Student: The target is a DUF1318 domain-containing protein from Enterobacterales, possibly just one domain of it, and the binder is a nanobody.

Target sequence: MKKRVLWLMAIGGLFSSMAMALTLDEAKTQGRLGETLSGYVAPVKQDAQTLELVSRINNGRSEQYQQVAQANHITIDQVARMAGQKLVARAQPGEYVRGINGQWLKK

Starting nanobody: EVQLVESGGGLVQPGRSLTLSCAASGFTSSIDYAGWYRQAPGKQRELVAAEFDGSTDFVDSVKGRFTISRDNAKNSIYLQMNSLRPEDTALYYCAAAEDDFLRLYWGQGTQVTVSS

Co-folded model of the target and the binder:
């Protein structure tokens, strides 16, 4: 006869909530996307959740970069490039970044 | 108040060198982003060189000729311009940002003219 030891931990719902809340920082930590020198994130993983997040983040950034570009009399690409330089430099260890050559580097 | 004051511009012959300086004051925290931009007559203002945390960025036309540096103790930002060409003629602006990297501060500009 097999002896069975049953350990029950009922933490229902908490893990579901965490699994449904994907933030930019969580996606970077999980290696789903990374910062690029262009100032926009790019997908490392090609799943629908990642692609939707990339689109949403980049749309918001484009609007912000346009406002800064107008205020400073420089182009949106120059603002985005400035932002990309800072975001790539500030990436945490283990996060992905991508330079001018299009190659991913894990920090 | 935040103030950036450029100096070191002037008229120079092609092939010569200039050092531009930018004295920064009035910042309440450290300067995170420091850069030089230029605007030639009839053109948009363009990036020349920028520095953040040891990472540098240059417009292609100045790579290998220009260098950017800082002296954080003096709150000064420098642009070393070597092998100057007539197409480097422009009004040069110092730019800086604190932790809010999308809020830029600008100097008044210093004129660099490269001509025989």
């Amino acid at each position: 006869m097999k002896k069975r030891v049953l350990w029950l931990m009922a933490i229902g719902g908490l893990f579901s909530s965490m699994a449904m809340a994907l933030t930019l920082d969580e996606a970077k930590t999980q290696g789903r996307l990374g910062e690029t020198l262009s100032g926009y994130v790019a997908p490392v993983k090609q799943d629908a959740q990642t692609l939707e997040l990339v689109s949403r983040i980049n749309n918001g950034r484009s609007e912000q970069y346009q406002q800064v570009a107008q205020a400073n009399h420089i182009t949106i690409d120059q603002v985005a490039r400035m932002a990309g330089q800072k975001l790539v430099a500030r990436a945490q260890p283990g996060e992905y970044v991508r330079g001018i050559n299009g190659q991913w580097l894990k920090k | 108040e935040v103030q950036l004051v450029e100096s070191g511009g002037g008229l120079v012959q092609p092939g010569r060198s200039l050092t531009l300086s930018c004295a920064a004051s009035g910042f309440t925290s450290s300067i995170d982003y420091a850069g030089w931009y230029r605007q030639a007559p009839g053109k948009q203002r363009e990036l020349v060189a920028a520095e953040f945390d040891g990472s540098t960025d240059f417009v292609d036309s100045v790579k290998g000729r220009f260098t950017i540096s800082r002296d954080n103790a003096k709150n000064s930002i420098y642009l070393q311009m070597n092998s100057l060409r007539p197409e480097d003629t422009a009004l040069y602006y110092c730019a800086a940002a604190e932790d809010d990297f999308l809020r830029l501060y600008w100097g008044q500009g210093t004129q660099v003219t490269v001509s025989s």

Where do they meet?

Tutor: On a mostly helical site, where the target offers nonpolar Val68, Ile74 and Met82 alongside positively charged Arg81, Lys86 and Arg90. All structures and binding outcomes here are computed, not measured. Nanobody numbering is sequential, and each mutant is built on and compared with the best design so far, the template.

Student: What about Glu51Leu with Asp99Trp? In CDR2, Glu51 grazes the target's Gln85, while Asp99 in CDR3 forms a salt bridge with its Arg90.

Tutor: By the model, this mutant is far less likely to bind. No reliable pose emerges. Losing the charge pair may matter, but the substitutions cannot be judged separately.

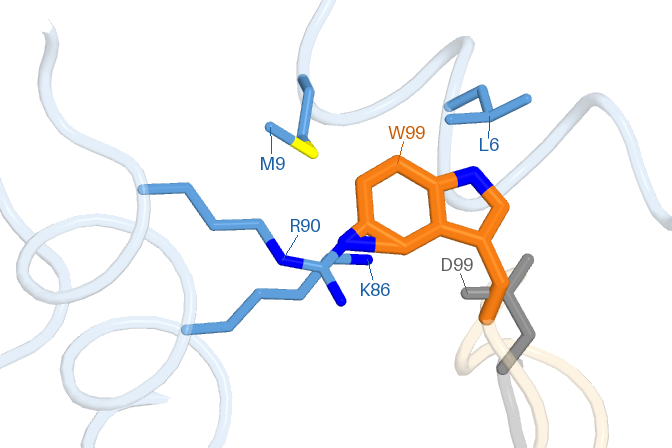
Asp99Trp, with the old side chain gray, the new one orange, and target Leu6, Met9, Lys86 and Arg90 blue. The close-ups each come from a single predicted structure, whose polar contacts are dashed; the text goes by what most predictions agree on, which may be fewer bonds.

Student: And Ala50Asn with Leu102Ile? Ala50 in CDR2 brushes target Gln85, and Leu102 in CDR3 rests against target Gln64, Tyr65 and Val68.

Tutor: Binding is predicted to be less likely. Asn50 hydrogen-bonds to Gln85, but Ile102 has no stable contact, and framework packing against target Ile74 and Arg81 disappears. The lost packing may outweigh the new bond.

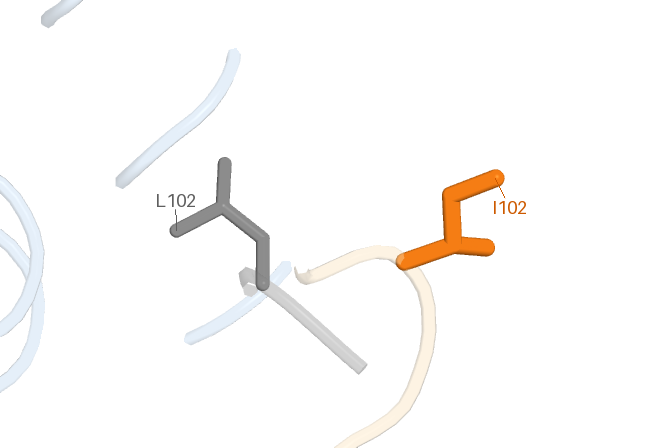
Leu102Ile, with the old binder overlaid on the new pose and no target residue near enough to draw.

Student: What if Leu102Val alone shortens that same leucine?

Tutor: The model makes binding far less likely and cannot place the nanobody with confidence. Valine branches beside the backbone and probably cannot reach the target helix as leucine does.

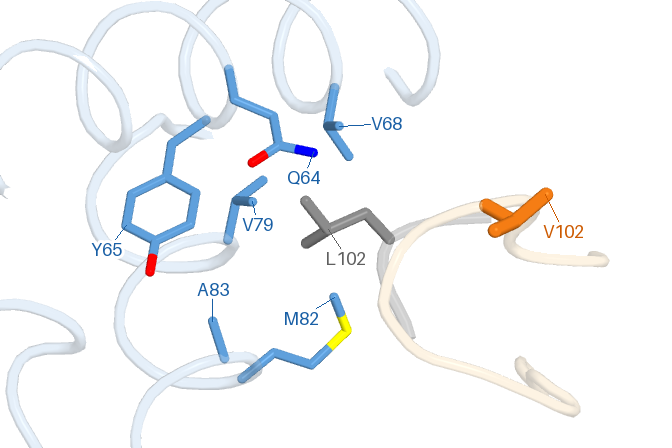
Leu102Val overlaid on the earlier pose, with target Gln64, Tyr65, Val68, Val79, Met82 and Ala83.

Student: Asp57 in CDR2 lies against target Arg81 and pairs with its charge. How does Asp57Leu fare?

Tutor: It is much less likely to bind, by the model, and has no dependable pose. Leucine offers packing but no negative charge, which suggests the salt bridge matters.

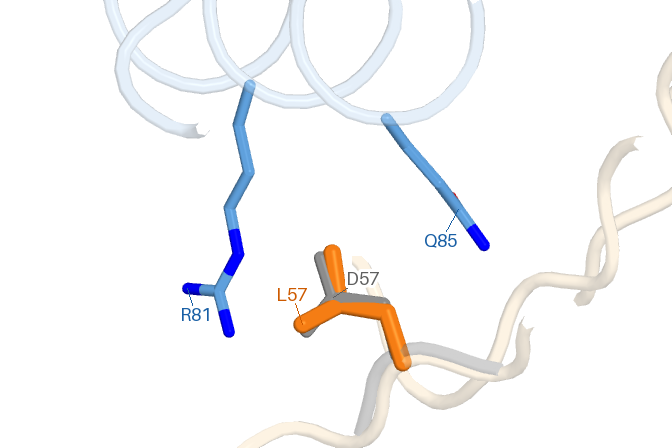
Asp57Leu overlaid on the earlier pose, with target Arg81 and Gln85.

Student: And Asp32Tyr, in CDR1, where the aspartate forms a salt bridge with target Arg90?

Tutor: Predicted binding becomes far less likely, and the pose is uncertain. A bulky, neutral ring presumably cannot replace a small carboxylate beside arginine.

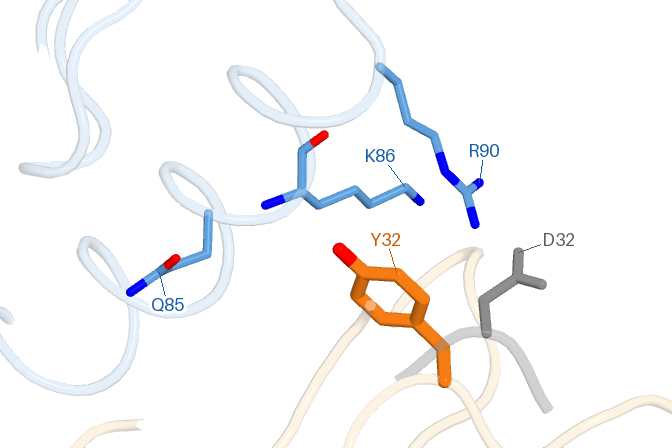
Asp32Tyr with target Gln85, Lys86 and Arg90.

Student: What does Leu102Ile do by itself, replacing the leucine against target Gln64, Tyr65 and Val68?

Tutor: The model finds it less likely to bind, so the starting design remains the template. Ile102 again makes no lasting contact. Since the two residues are isomers, shape seems to be responsible.

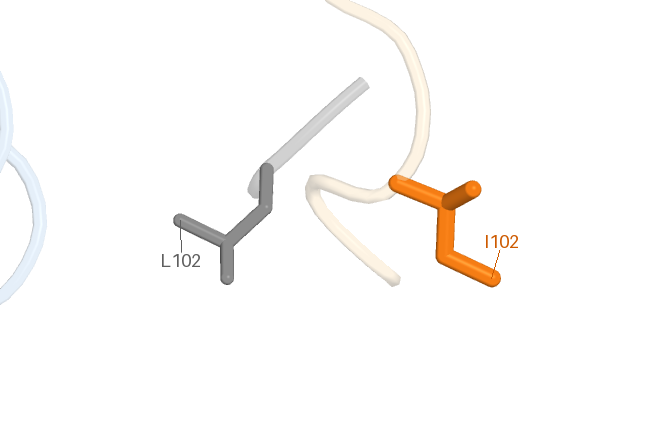
Leu102Ile alone, with the old binder overlaid on the new pose and no target residue within drawing range.

Student: Suppose Leu102Phe replaces that leucine, together with Phe52Leu. Phe52 in CDR2 touches target Gln85, Lys86, Ala89 and Arg90.

Tutor: This mutant is more likely to bind, by the model, and becomes the template. Leu52 packs against Lys86, and Phe102 against target Tyr65 and Val68. The ring may suit that nonpolar patch, though neither substitution can be credited alone.

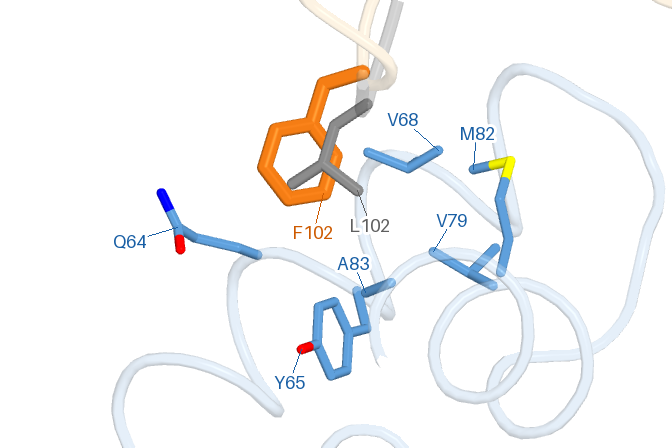
Leu102Phe with target Gln64, Tyr65, Val68, Val79, Met82 and Ala83.

Student: Tyr33 in CDR1 leans on target Met82. What happens with Tyr33Phe?

Tutor: Binding is far less likely in the prediction, with no trustworthy pose. Only the hydroxyl is removed, so it may have a polar role, but the packing contact does not explain the result.

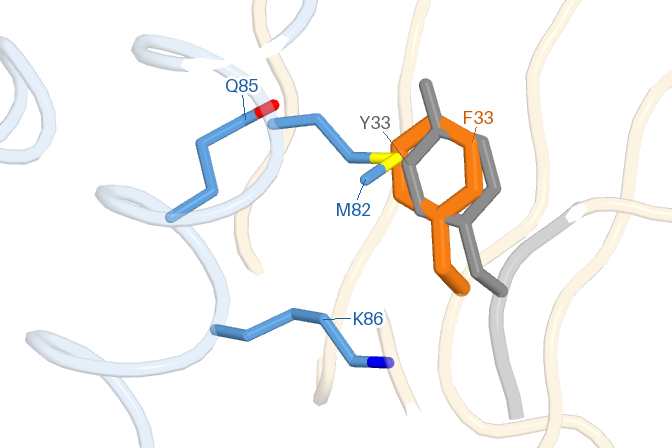
Tyr33Phe with target Met82, Gln85 and Lys86.

Student: And Phe101Val, in CDR3? That ring covers target Met82, Ala83 and Lys86.

Tutor: The model rates it more likely to bind, and Val101 is carried forward. Valine keeps Met82 and Lys86, while neighboring Phe102 gains target Val79, Met82 and Ala83. A smaller side chain apparently lets the adjacent ring settle between the helices.

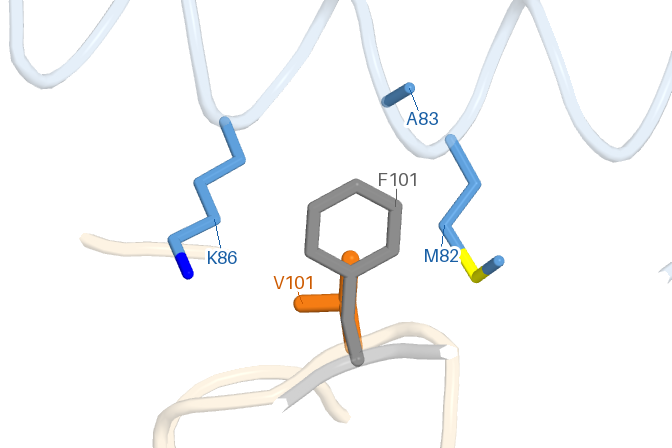
Phe101Val with target Met82, Ala83 and Lys86.

Student: Ser55 in CDR2 has a backbone hydrogen bond with target Gln85. What does Ser55Ile do?

Tutor: It makes binding more likely, by the model, and joins the template. Ile55 keeps the bond and packs against target Leu37, Gln85, Val88 and Ala89, probably burying nonpolar surface that serine leaves open. The binder's Leu47 also gains target Gln78, and its Asp53 gains Ala89.

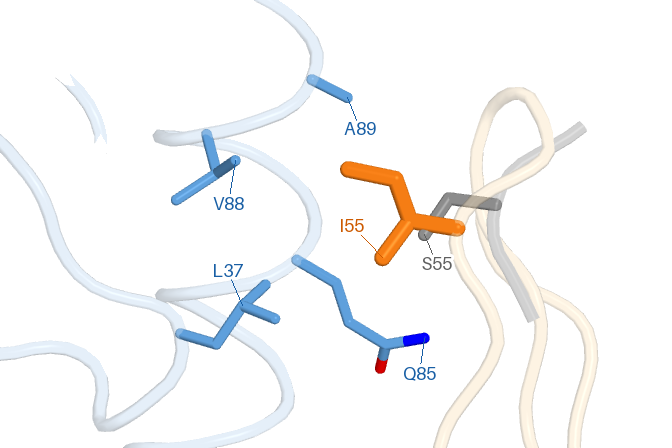
Ser55Ile with target Leu37, Gln85, Val88 and Ala89.

Student: Leu52 now sits against target Gln85 and Lys86. How about Leu52Ile?

Tutor: That mutant is predicted to be far less likely to bind. Ile52 touches the same residues, so the contacts offer no explanation. Branching near the backbone might strain the loop.

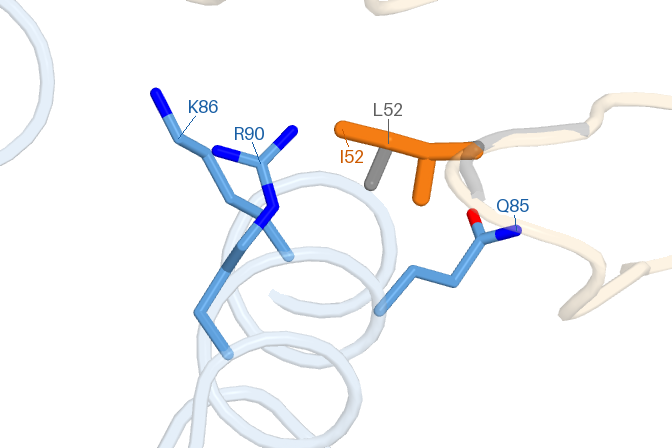
Leu52Ile, with the old binder overlaid on the new pose, beside target Gln85, Lys86 and Arg90.

Student: And Val101Gln, where valine contacts target Met82 and Lys86?

Tutor: Far less likely to bind, the model says. Gln101 makes a backbone hydrogen bond with Lys86 but loses the packing, and the salt bridge from binder Asp53 to target Arg90 goes too. A polar amide seems a poor cover for methionine.

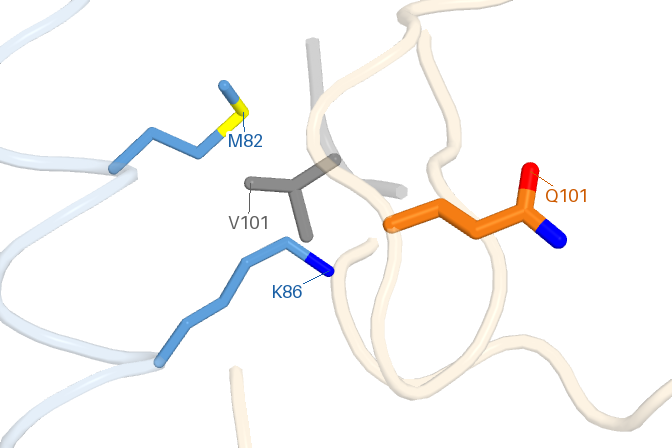
Val101Gln with target Met82 and Lys86.

Student: What of Asp53Trp with Leu104Ser? Asp53 in CDR2 touches target Ala89 and pairs with Arg90, while Leu104 in CDR3 lies on target Asn72 and Met82.

Tutor: By the model, binding is much less likely. The nanobody adopts a different pose, with Trp53 against target Ala83 and sharing a backbone hydrogen bond with Lys86, and Ser104 hydrogen-bonded to Asn72. Lost charge, added bulk or lost packing could each contribute.

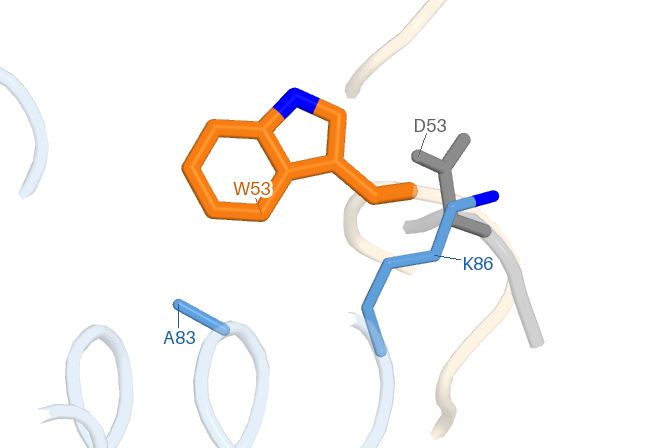
Asp53Trp, with the old binder overlaid on the new pose, beside target Ala83 and Lys86.

Student: How about Leu52Ala with Ile55Ser? Leu52 meets target Gln85 and Lys86, and Ile55 meets target Leu37, Gln85, Val88 and Ala89.

Tutor: Together they leave the nanobody far less likely to bind in the model. Ala52 keeps its partners, but Ser55 retains only the backbone bond. Uncovering the nonpolar patch probably hurts, consistent with Ser55Ile, although alanine's share is unknown.

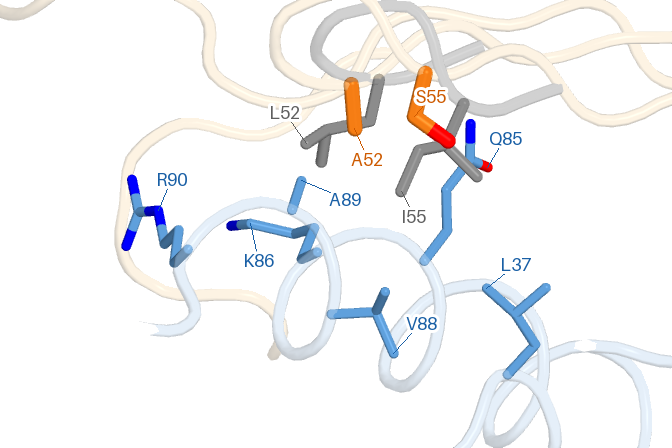
Leu52Ala and Ile55Ser with target Leu37, Gln85, Lys86, Val88, Ala89 and Arg90.

Student: And Asp57Glu with Phe102Trp? Asp57 pairs with target Arg81, and Phe102 nestles among target Gln64, Tyr65, Val68, Val79, Met82 and Ala83.

Tutor: The model judges this mutant far less likely to bind and finds no convincing pose. Both substitutions preserve chemical character while adding size, so either might overrun a close fit.

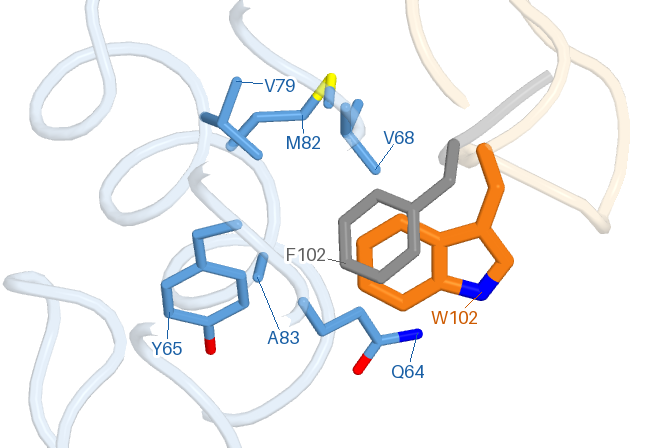
Phe102Trp overlaid on the earlier pose, with target Gln64, Tyr65, Val68, Val79, Met82 and Ala83.

Student: Glu51 only skims target Gln85. What follows from Glu51Ile?

Tutor: Binding becomes less likely, according to the model. Ile51 is just as marginal at the interface, so direct contacts do not account for the change.

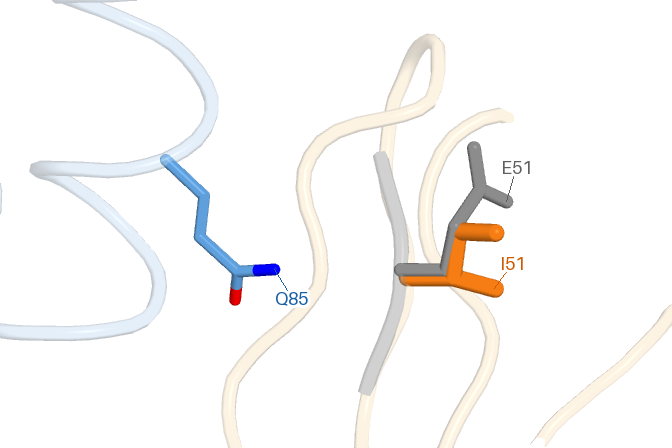
Glu51Ile with target Gln85.

Student: Thr56 in CDR2 also hardly meets target Gln85. What about Thr56Gln?

Tutor: It is about as likely to bind as the template, by the model, and Thr56 stays. Gln56 makes the same glancing contact, so there is probably little to gain or lose.

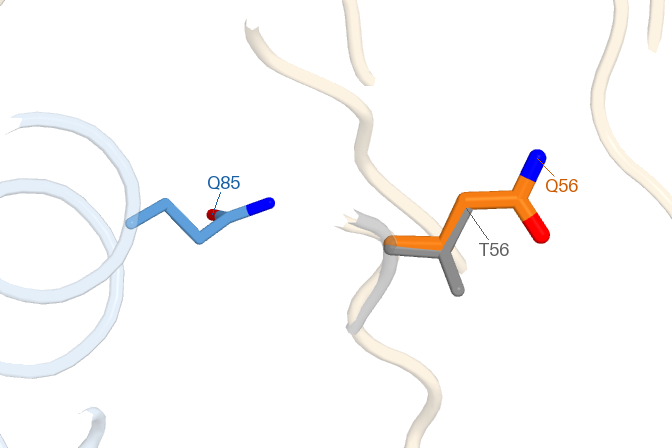
Thr56Gln with target Gln85.

Student: In this template, Ala50 has a backbone hydrogen bond with target Gln85. And Ala50Tyr?

Tutor: The prediction makes it far less likely to bind. Tyr50 hydrogen-bonds to Gln85, and new salt bridges form to target Lys86, but binder Ile55 loses target Val88 and Ala89. The large ring may push CDR2 off that patch.

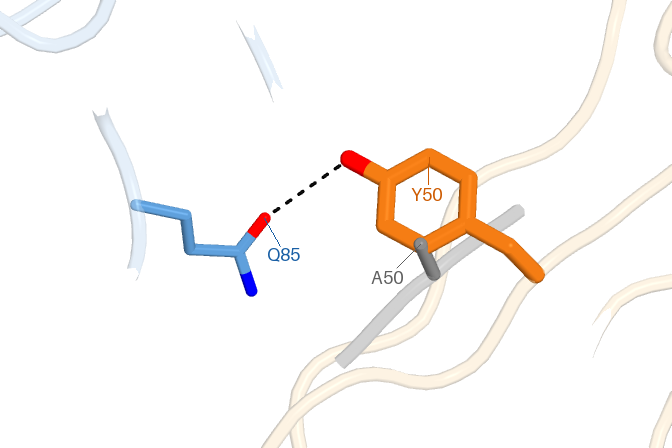
Ala50Tyr with target Gln85.

Student: What does Phe102Thr do, replacing the ring that spans the target's helices from Tyr65 across to Met82?

Tutor: The mutant is less likely to bind, by the model. Thr102 reaches only target Val68, and seems too small and polar to fill the space.

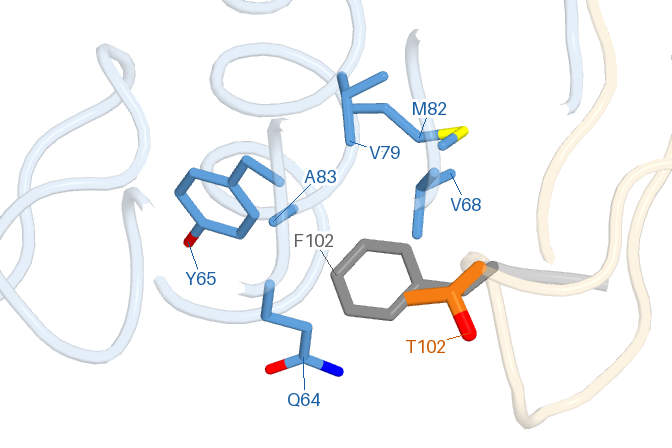
Phe102Thr with target Gln64, Tyr65, Val68, Val79, Met82 and Ala83.

Student: Which design comes out best overall?

Tutor: The template carrying Phe52Leu, Ser55Ile, Phe101Val and Leu102Phe. By the model, it is far more likely to bind than the start, and its interface is confidently predicted.

Its sequence is: EVQLVESGGGLVQPGRSLTLSCAASGFTSSIDYAGWYRQAPGKQRELVAAELDGITDFVDSVKGRFTISRDNAKNSIYLQMNSLRPEDTALYYCAAAEDDVFRLYWGQGTQVTVSS

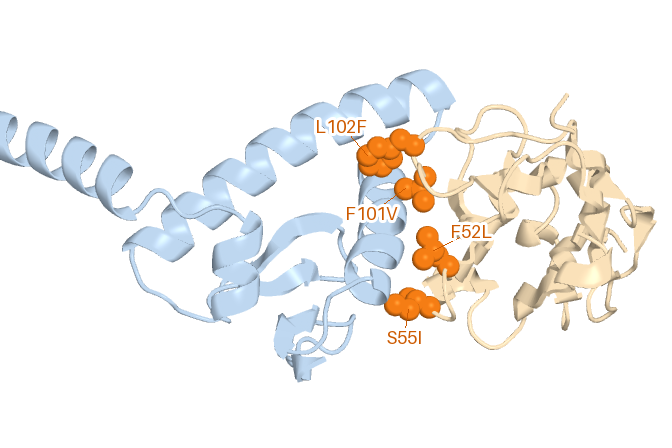
The whole final complex, with the target pale blue, the binder pale orange, and side chains that differ from the start as orange spheres.

Student: So what does this target want from a binder?

Tutor: The predictions favor closely fitting nonpolar side chains: Phe102 between the target's helices, a compact Val101 beside it, Ile55 on the patch around target Val88, and Leu52 against target Gln85 and Lys86. They also favor keeping tyrosine at binder position 33, against target Met82.

For the target's positive charges, they favor aspartates, most clearly binder Asp32 facing Arg90 and Asp57 facing Arg81. The binder's Asp53 and Asp99 add salt bridges and Leu104 adds packing, but these are changed only in pairs, so the evidence is weaker. Framework Tyr37, Arg45 and Trp106 cover target Ile74 and are untested.

The predictions disfavor removing those charges, branching next to the backbone at binder positions 52 or 102, a bulky ring at 50, and polar glutamine at 101. Even leucine to isoleucine can make modelled binding less likely, so shape deserves as much attention as chemical class.